An arginine on a helical face of the target lies against CDR2 of the starting nanobody, with acidic residues nearby and a leucine and a tyrosine under CDR3. The target is the THUMP domain of ribosomal RNA large subunit methyltransferase K/L from Pasteurella multocida.

Target sequence: TQYRVLLWTRLASRILLPIVTCKVYSDLDLYSAVVGQNWLDYFDEKAHFMVDFNGTNREIRHTQFGAMRVKDGIVDYFERVGKPRPNVDKSQPDIRIHAYLNREELVISLDL

Starting nanobody: EVKLVESGGGLVQPGGSLRLSCAASGFIFRDYLMAWYRQTPGKQRDLVADIITADSTIYGDSVKGRFTISRDNTKNTVYLQMNSLKPEDTAVYYCTARYLLPRNPGEREYSWGQGTQVTVSS

The two are predicted to dock like this:
């Protein structure tokens, strides 16, 4: 009883809202999927955001590179729509972006 | 060398329609963001619409719902369907192209066509 309550609390503490699901065979695929997504549906340019990128594949061999490309795509989307670039802030983000790459399958989510 | 050639401009009455085309050569078309800009004399160029894929397009506020951008990657061509035209749509319309990846050394800014005149007049 007590153990089941603790398990439910842990499961309920982390909610990911998937936004982008795509296949990534190249650096261009990763960037294109991100800059092509309508990020204004989820947050505006005043929000501070950060990116956690997990997983690698043959083409995206380093999580730091993956995170950089997701950040680039998001800020370039805002430029594309004629808005100021949102700030990246790892210490006190308003928005946490979670990217998970498994083989060629990429899922990018909001971490609620 | 990047080459962009616009066509389809002309004189049209208010409420009318035009379809602009832009033939592209000299680059891998599918790897580029394509766009239409317009300019009236003495003003800065304004974004009309851009396109990455059929599912990723941006429109300027003044043209939303009236204009449609599309591309055909097999013909290396981008189009602008302009409906319900208004006198304030009168401008020179430019086709533009930009390589998608932002971190290529030596990446050029937007490449520009020579433009095509659209005049909306009673």
């Amino acid at each position: 009883t007590q153990y089941r309550v603790l398990l439910w609390t842990r499961l309920a503490s982390r909610i990911l809202l998937p936004i982008v699901t795509c296949k990534v065979y190249s650096d261009l695929d990763l960037y294109s999927a991100v800059v092509g997504q309508n990020w204004l549906d989820y947050f505006d340019e005043k929000a501070h955001f950060m990116v956690d990128f997990n997983g690698t594949n043959r083409e995206i061999r380093h999580t730091q590179f993956g995170a950089m490309r997701v950040k680039d795509g998001i800020v370039d989307y805002f430029e594309r729509v004629g808005k100021p670039r949102p700030n990246v802030d790892k210490s006190q983000p308003d928005i946490r972006i979670h990217a998970y790459l498994n083989r060629e399958e990429l899922v990018i989510s909001l971490d609620l | 060398e990047v080459k962009l050639v616009e066509s389809g401009g002309g004189l049209v009455q208010p409420g009318g329609s035009l379809r602009l085309s832009c033939a592209a050569s000299g680059f891998i078309f599918r790897d580029y963001l394509m766009a239409w800009y317009r300019q009236t004399p003495g003003k800065q160029r304004d974004l009309v619409a851009d396109i990455i894929t059929a599912d990723s397009t941006i429109y300027g506020d003044s043209v939303k719902g009236r204009f449609t951008i599309s591309r055909d990657n097999t013909k290396n061509t981008v189009y602008l369907q302009m409906n319900s035209l208004k006198p304030e749509d009168t401008a020179v319309y430019y086709c533009t192209a930009r390589y998608l990846l932002p971190r290529n050394p030596g990446e050029r800014e937007y490449s520009w066509g020579q433009g095509t005149q659209v005049t909306v007049s009673s």

All structures and binding effects here are computed, not measured. Numbering runs sequentially along each chain, with no antibody scheme, and residues belong to the binder unless marked as the target's.

Trial 1 mutates Ser56 to Asn and Ile58 to Tyr in CDR2, and Arg98 to Lys and Tyr110 to Arg in CDR3. The set is predicted to be neutral, so the starting design remains the current lead. In a shifted pose, Lys98 forms salt bridges with target Asp76 and Glu79, and Arg110 also pairs with the latter. Several CDR2 contacts with target Arg80 disappear, which may cancel the gain.

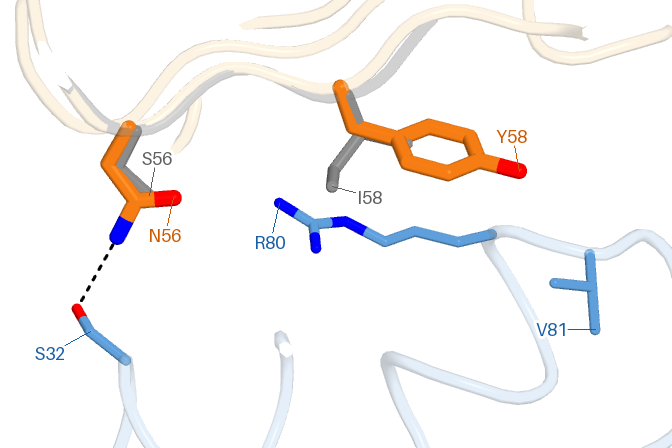
Ser56 to Asn and Ile58 to Tyr, with old side chains gray, new ones orange, and target Ser32, Arg80 and Val81 blue. The close-ups each come from a single predicted structure, whose polar contacts are dashed; the text goes by what most predictions agree on, which may be fewer bonds.

Trial 2 combines Ala54 to Pro, Leu100 to Ala and Tyr110 to Arg, and is predicted to diminish binding sharply. Of the three original residues, only Leu100 has steady contacts, with target Leu28 and Tyr31. Trimming it may cost hydrophobic packing, but no reliable pose is available to check.

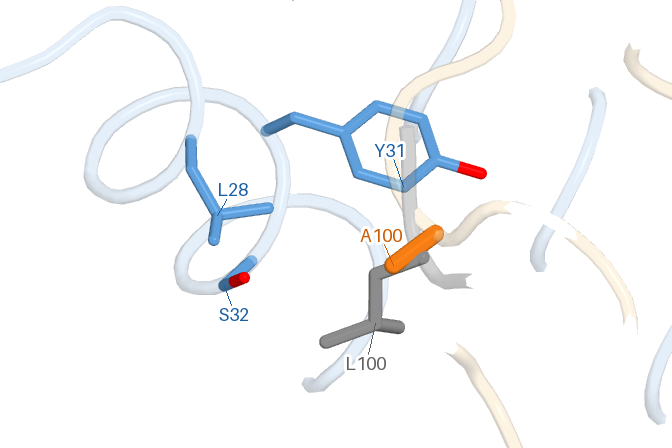
Leu100 to Ala beside target Leu28, Tyr31 and Ser32.

In trial 3, Ser56 to Asn, Ile58 to Tyr and Leu100 to Ala are together predicted to be deleterious. Position 100 trades its packing for a backbone hydrogen bond to target Tyr31, while Asp31 leaves target Leu28 and Ile52 leaves target Arg80. New polar contacts, including a salt bridge from Arg98 to target Asp76, apparently fail to compensate.

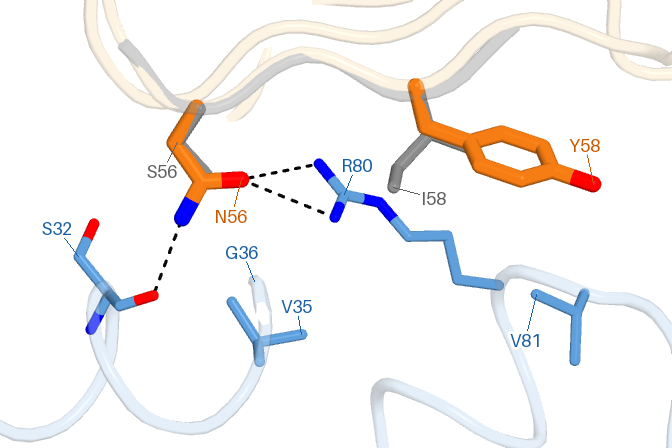
Ser56 to Asn and Ile58 to Tyr near target Ser32, Gly36, Arg80 and Val81.

Trial 4 changes Leu33 to Ala, Ile58 to Tyr and Asn104 to Tyr, one in each CDR, and is predicted to be strongly deleterious. Beforehand, Leu33 grazes target Arg80, Ile58 rests on target Arg80 and Val81, and Asn104 has no lasting partner. The mutant cannot be placed with confidence, leaving the cause open.

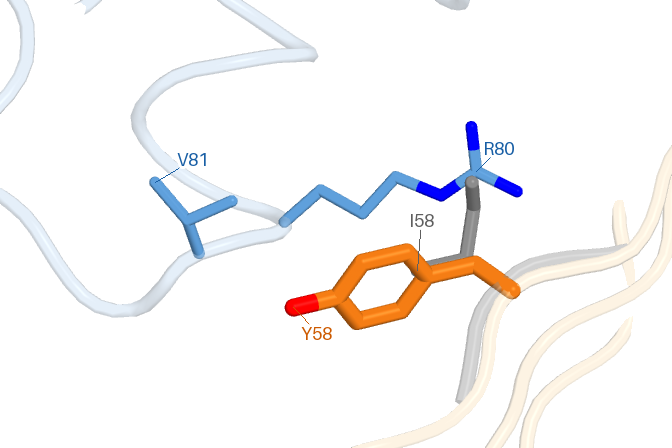
Ile58 to Tyr with target Arg80 and Val81.

Trial 5 brings together Ser56 to Asn, Arg98 to Lys, Leu100 to Ala and Tyr110 to Arg. It is predicted to boost binding, and all four mutations enter the current lead. The pose shifts: Asn56 hydrogen bonds to the backbone of target Ser32, where serine used that of target Gly36, and still reaches target Arg80. Positions 98 and 110, previously unengaged, now form salt bridges, Lys98 with target Asp76 and Glu79 and Arg110 with target Glu79. Ala100 and Ile52 both pack against target Tyr31. Each mutation has already appeared in a set that brought no gain, so the benefit probably depends on the combination.

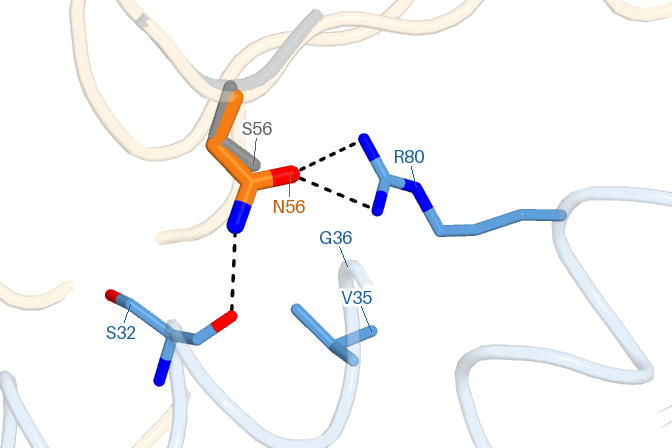
Ser56 to Asn among target Ser32, Val35, Gly36 and Arg80.

Trial 6 turns Asp50, Thr57 and Arg108 each to Tyr and is predicted to diminish binding greatly. In the current lead, Asp50 pairs with target Arg80, and Arg108 with target Asp72 and Asp76. No dependable pose emerges, plausibly because uncharged tyrosines cannot replace these salt bridges.

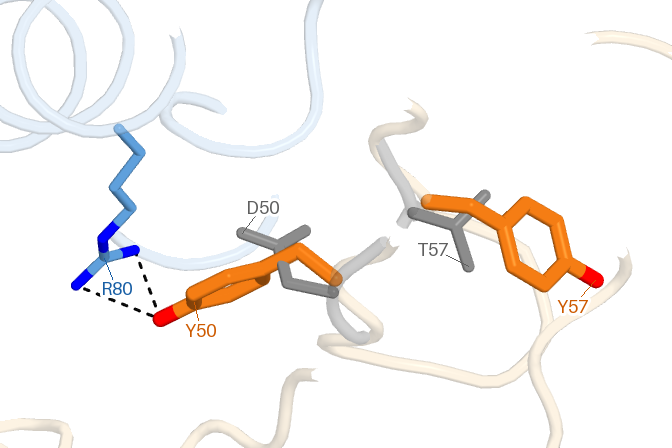
Asp50 to Tyr and Thr57 to Tyr around target Arg80.

Trial 7, the single reversion of Asn56 to Ser, is predicted to be highly deleterious. Asparagine links target Ser32 and Arg80, and without it the docking becomes uncertain. Serine is accommodated in the starting pose but may be too short for the shifted one.

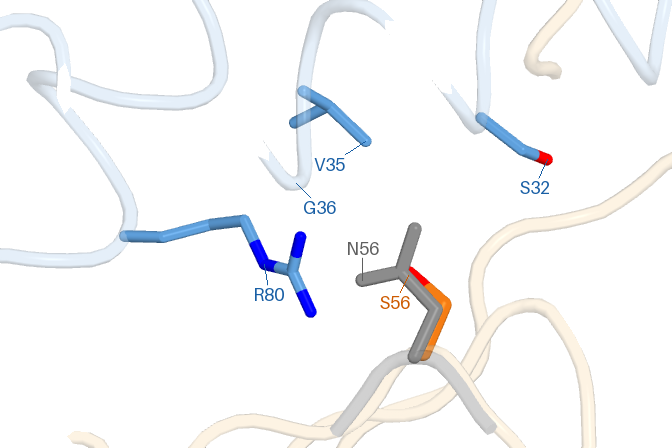
Asn56 to Ser with target Ser32, Val35, Gly36 and Arg80.

In trial 8, Thr57 to Asp, Leu101 to Tyr and Arg103 to Tyr are predicted to diminish binding severely. Leu101 normally lies against target Asp27 and Leu28, and Arg103 against target Phe65, near the like charge of target Arg69. Two bulky rings may fit poorly at the CDR3 tip, though the model is too uncertain to assign blame.

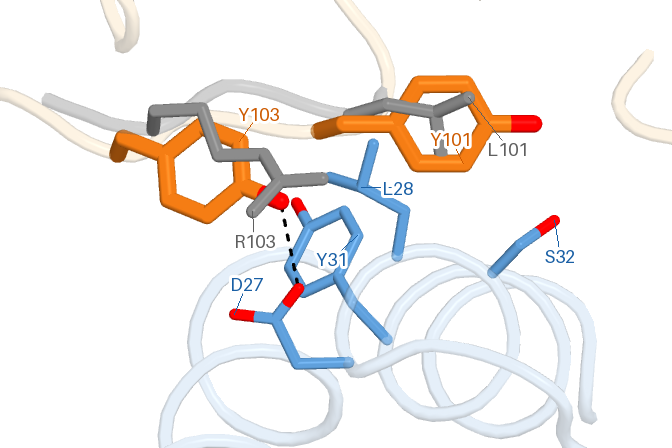
Leu101 to Tyr and Arg103 to Tyr with target Asp27, Leu28, Tyr31 and Ser32.

Trial 9 tests Thr57 to Tyr alone, which is predicted to be very deleterious. The threonine only brushes target Arg80, so its contacts do not explain why a credible pose is lost. This mutation could also account for trial 6, which weakens the salt bridge explanation there.

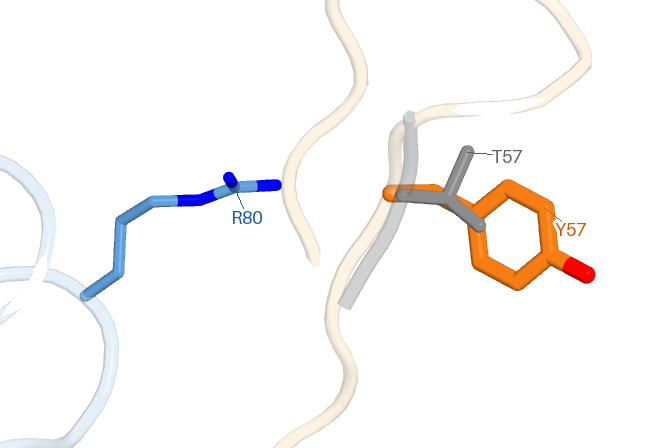
Thr57 to Tyr next to target Arg80.

Trial 10 switches Lys98 to Glu and is predicted to diminish binding drastically. Lysine bridges target Asp76 and Glu79, and a carboxylate in its place would likely repel both. The mutant has no convincing placement.

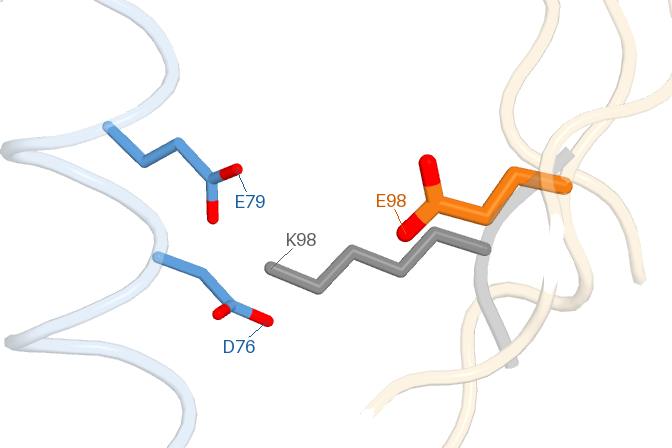
Lys98 to Glu beside target Asp76 and Glu79.

Trial 11 reverts Asn56 to Ser, Lys98 to Arg and Ala100 to Leu, and adds Gly106 to Asp. The result is predicted to be strongly deleterious. The pose moves, Ser56 returns to target Gly36, and Ile52 leaves target Leu28 and Tyr31. Neither Asp106 nor Arg98 holds a steady contact, suggesting that positive charge at 98 does not by itself secure the salt bridges.

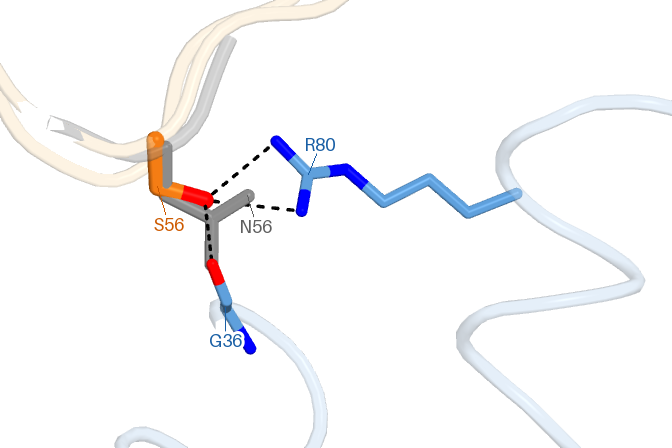
Asn56 to Ser with target Gly36 and Arg80.

In trial 12, Arg110 to Tyr is predicted to diminish binding by a wide margin. It removes a salt bridge to target Glu79 and leaves no trustworthy pose. The starting design manages with tyrosine, so the current lead seems to have come to rely on this charge pair.

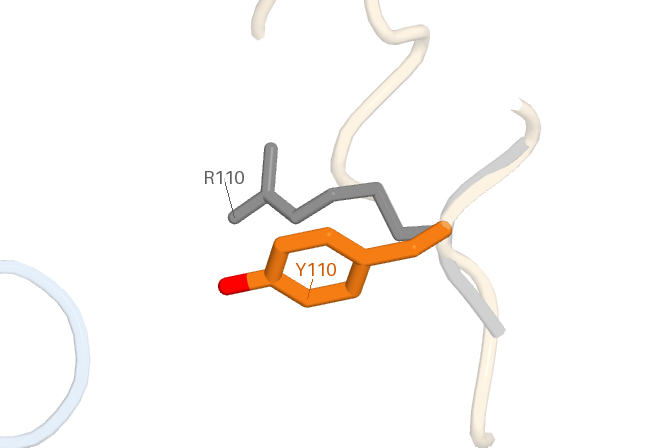
Arg110 to Tyr, with no target residue close enough to draw.

Trial 13 mutates Asp31 to Leu in CDR1, along with Ala54 to Pro and Ile58 to Tyr in CDR2. The trio is predicted to be beneficial and is carried forward. Leu31 and Pro54 make no steady contact, but Tyr58 covers target Arg80 and Val81, where isoleucine in this pose reaches only the arginine. Ile52 also exchanges target Leu28 for target Ser32 and Val35.

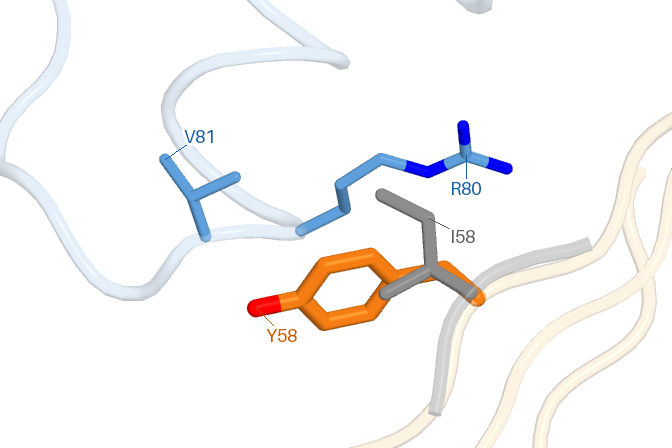
Ile58 to Tyr beside target Arg80 and Val81.

Trial 14 takes Tyr58 back to Ile and is predicted to diminish binding steeply. Contact with target Val81 goes, as does the packing of Ile52 against target Ser32 and Val35. This isolates a contribution from Tyr58, probably through the reach of its ring. Sets containing it bring no gain in trials 1, 3 and 4, so its value may depend on the surrounding residues.

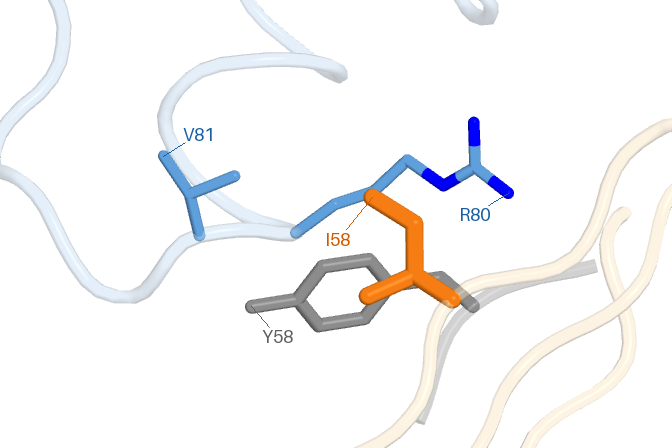
Tyr58 to Ile beside target Arg80 and Val81.

Trial 15 introduces Asn56 to Tyr, Leu101 to Ile, Arg103 to Leu and Arg110 to Trp, a set predicted to be highly deleterious. Tyr56 leans on target Ser32 but loses both of asparagine's hydrogen bonds. Trp110 offers target Glu79 a hydrogen bond and packing in place of a salt bridge, and position 103 lets go of target Phe65. Ile101 touches more of the target, apparently too little to offset these losses.

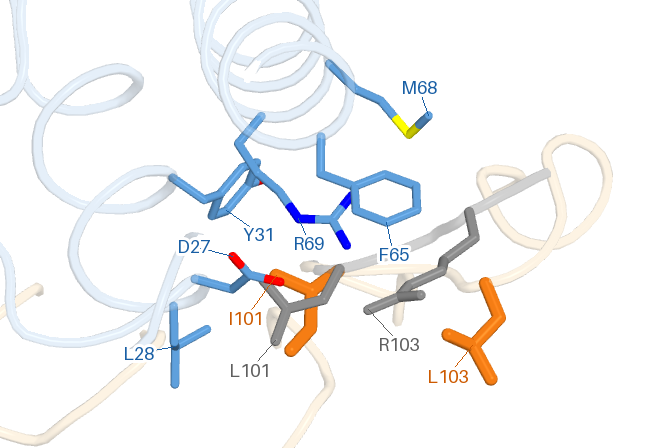
Leu101 to Ile and Arg103 to Leu near target Asp27, Leu28, Phe65 and Arg69.

In trial 16, Asn56 to Asp, Tyr58 to Phe and Arg110 to Asn are predicted to diminish binding greatly. Aspartate cannot donate a hydrogen bond to the backbone of target Ser32, and Asn110 has no charge to pair with target Glu79. Either could explain the unreliable pose, so the effect of losing the Tyr58 hydroxyl is unknown.

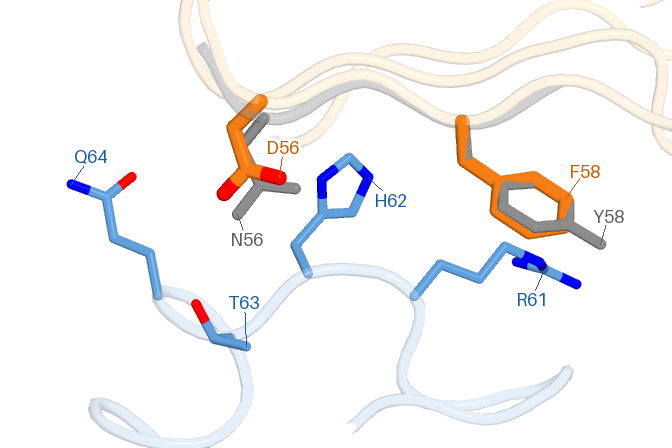
Asn56 to Asp and Tyr58 to Phe with target Arg61, His62, Thr63 and Gln64.

Trial 17 changes Tyr99 to Asn in CDR3, which is predicted to be slightly beneficial and is kept. Neither side chain steadily touches the target. Nearby, Leu101 gains target Leu28 while Arg103 loses target Phe65, so the contacts give no clear explanation.

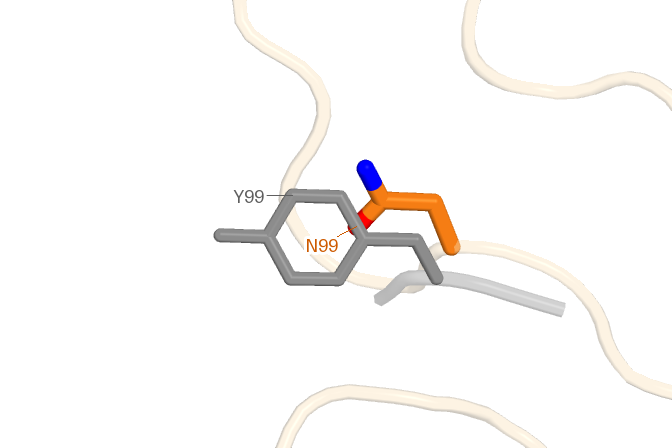
Tyr99 to Asn, with no target residue near enough to show.

The design from trial 17 is the best overall and is predicted to bind far better than the start. It carries Asp31 to Leu, Ala54 to Pro, Ser56 to Asn, Ile58 to Tyr, Arg98 to Lys, Tyr99 to Asn, Leu100 to Ala and Tyr110 to Arg.

Final nanobody: EVKLVESGGGLVQPGGSLRLSCAASGFIFRLYLMAWYRQTPGKQRDLVADIITPDNTYYGDSVKGRFTISRDNTKNTVYLQMNSLKPEDTAVYYCTAKNALPRNPGERERSWGQGTQVTVSS

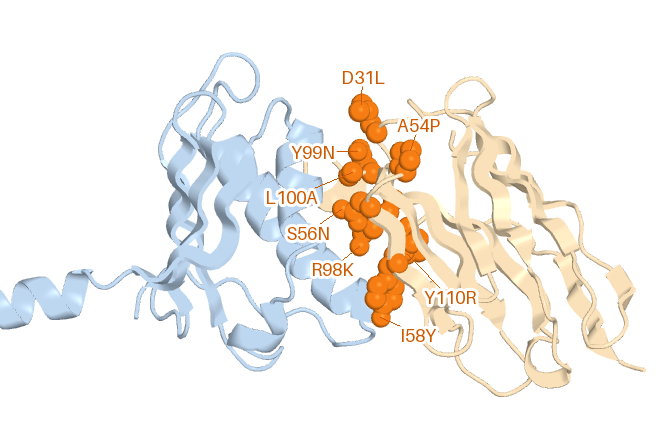
The final complex, with the target pale blue, the binder pale orange and side chains that differ from the start as orange spheres.

The predictions favor a binder that meets the target's acidic residues with positive charge: Lys98 for target Asp76 and Glu79, and Arg110 for target Glu79. Around target Arg80 they favor an amide at 56 that also bonds to the backbone of target Ser32, and a tyrosine at 58 that extends to target Val81. Single mutations support all four choices.

Other preferences rest mainly on modelled contacts. Asp50 and Leu47 meet target Arg80, Arg108 pairs with target Asp72 and Asp76, and the Pro102 backbone bonds to target Arg69. Aliphatic side chains at 52, 100 and 101 cover the patch formed by target Leu28, Tyr31 and Val35. In this pose, the predictions argue against an acid at 98, an uncharged residue at 110, serine at 56, tyrosine at 57 and a return to isoleucine at 58.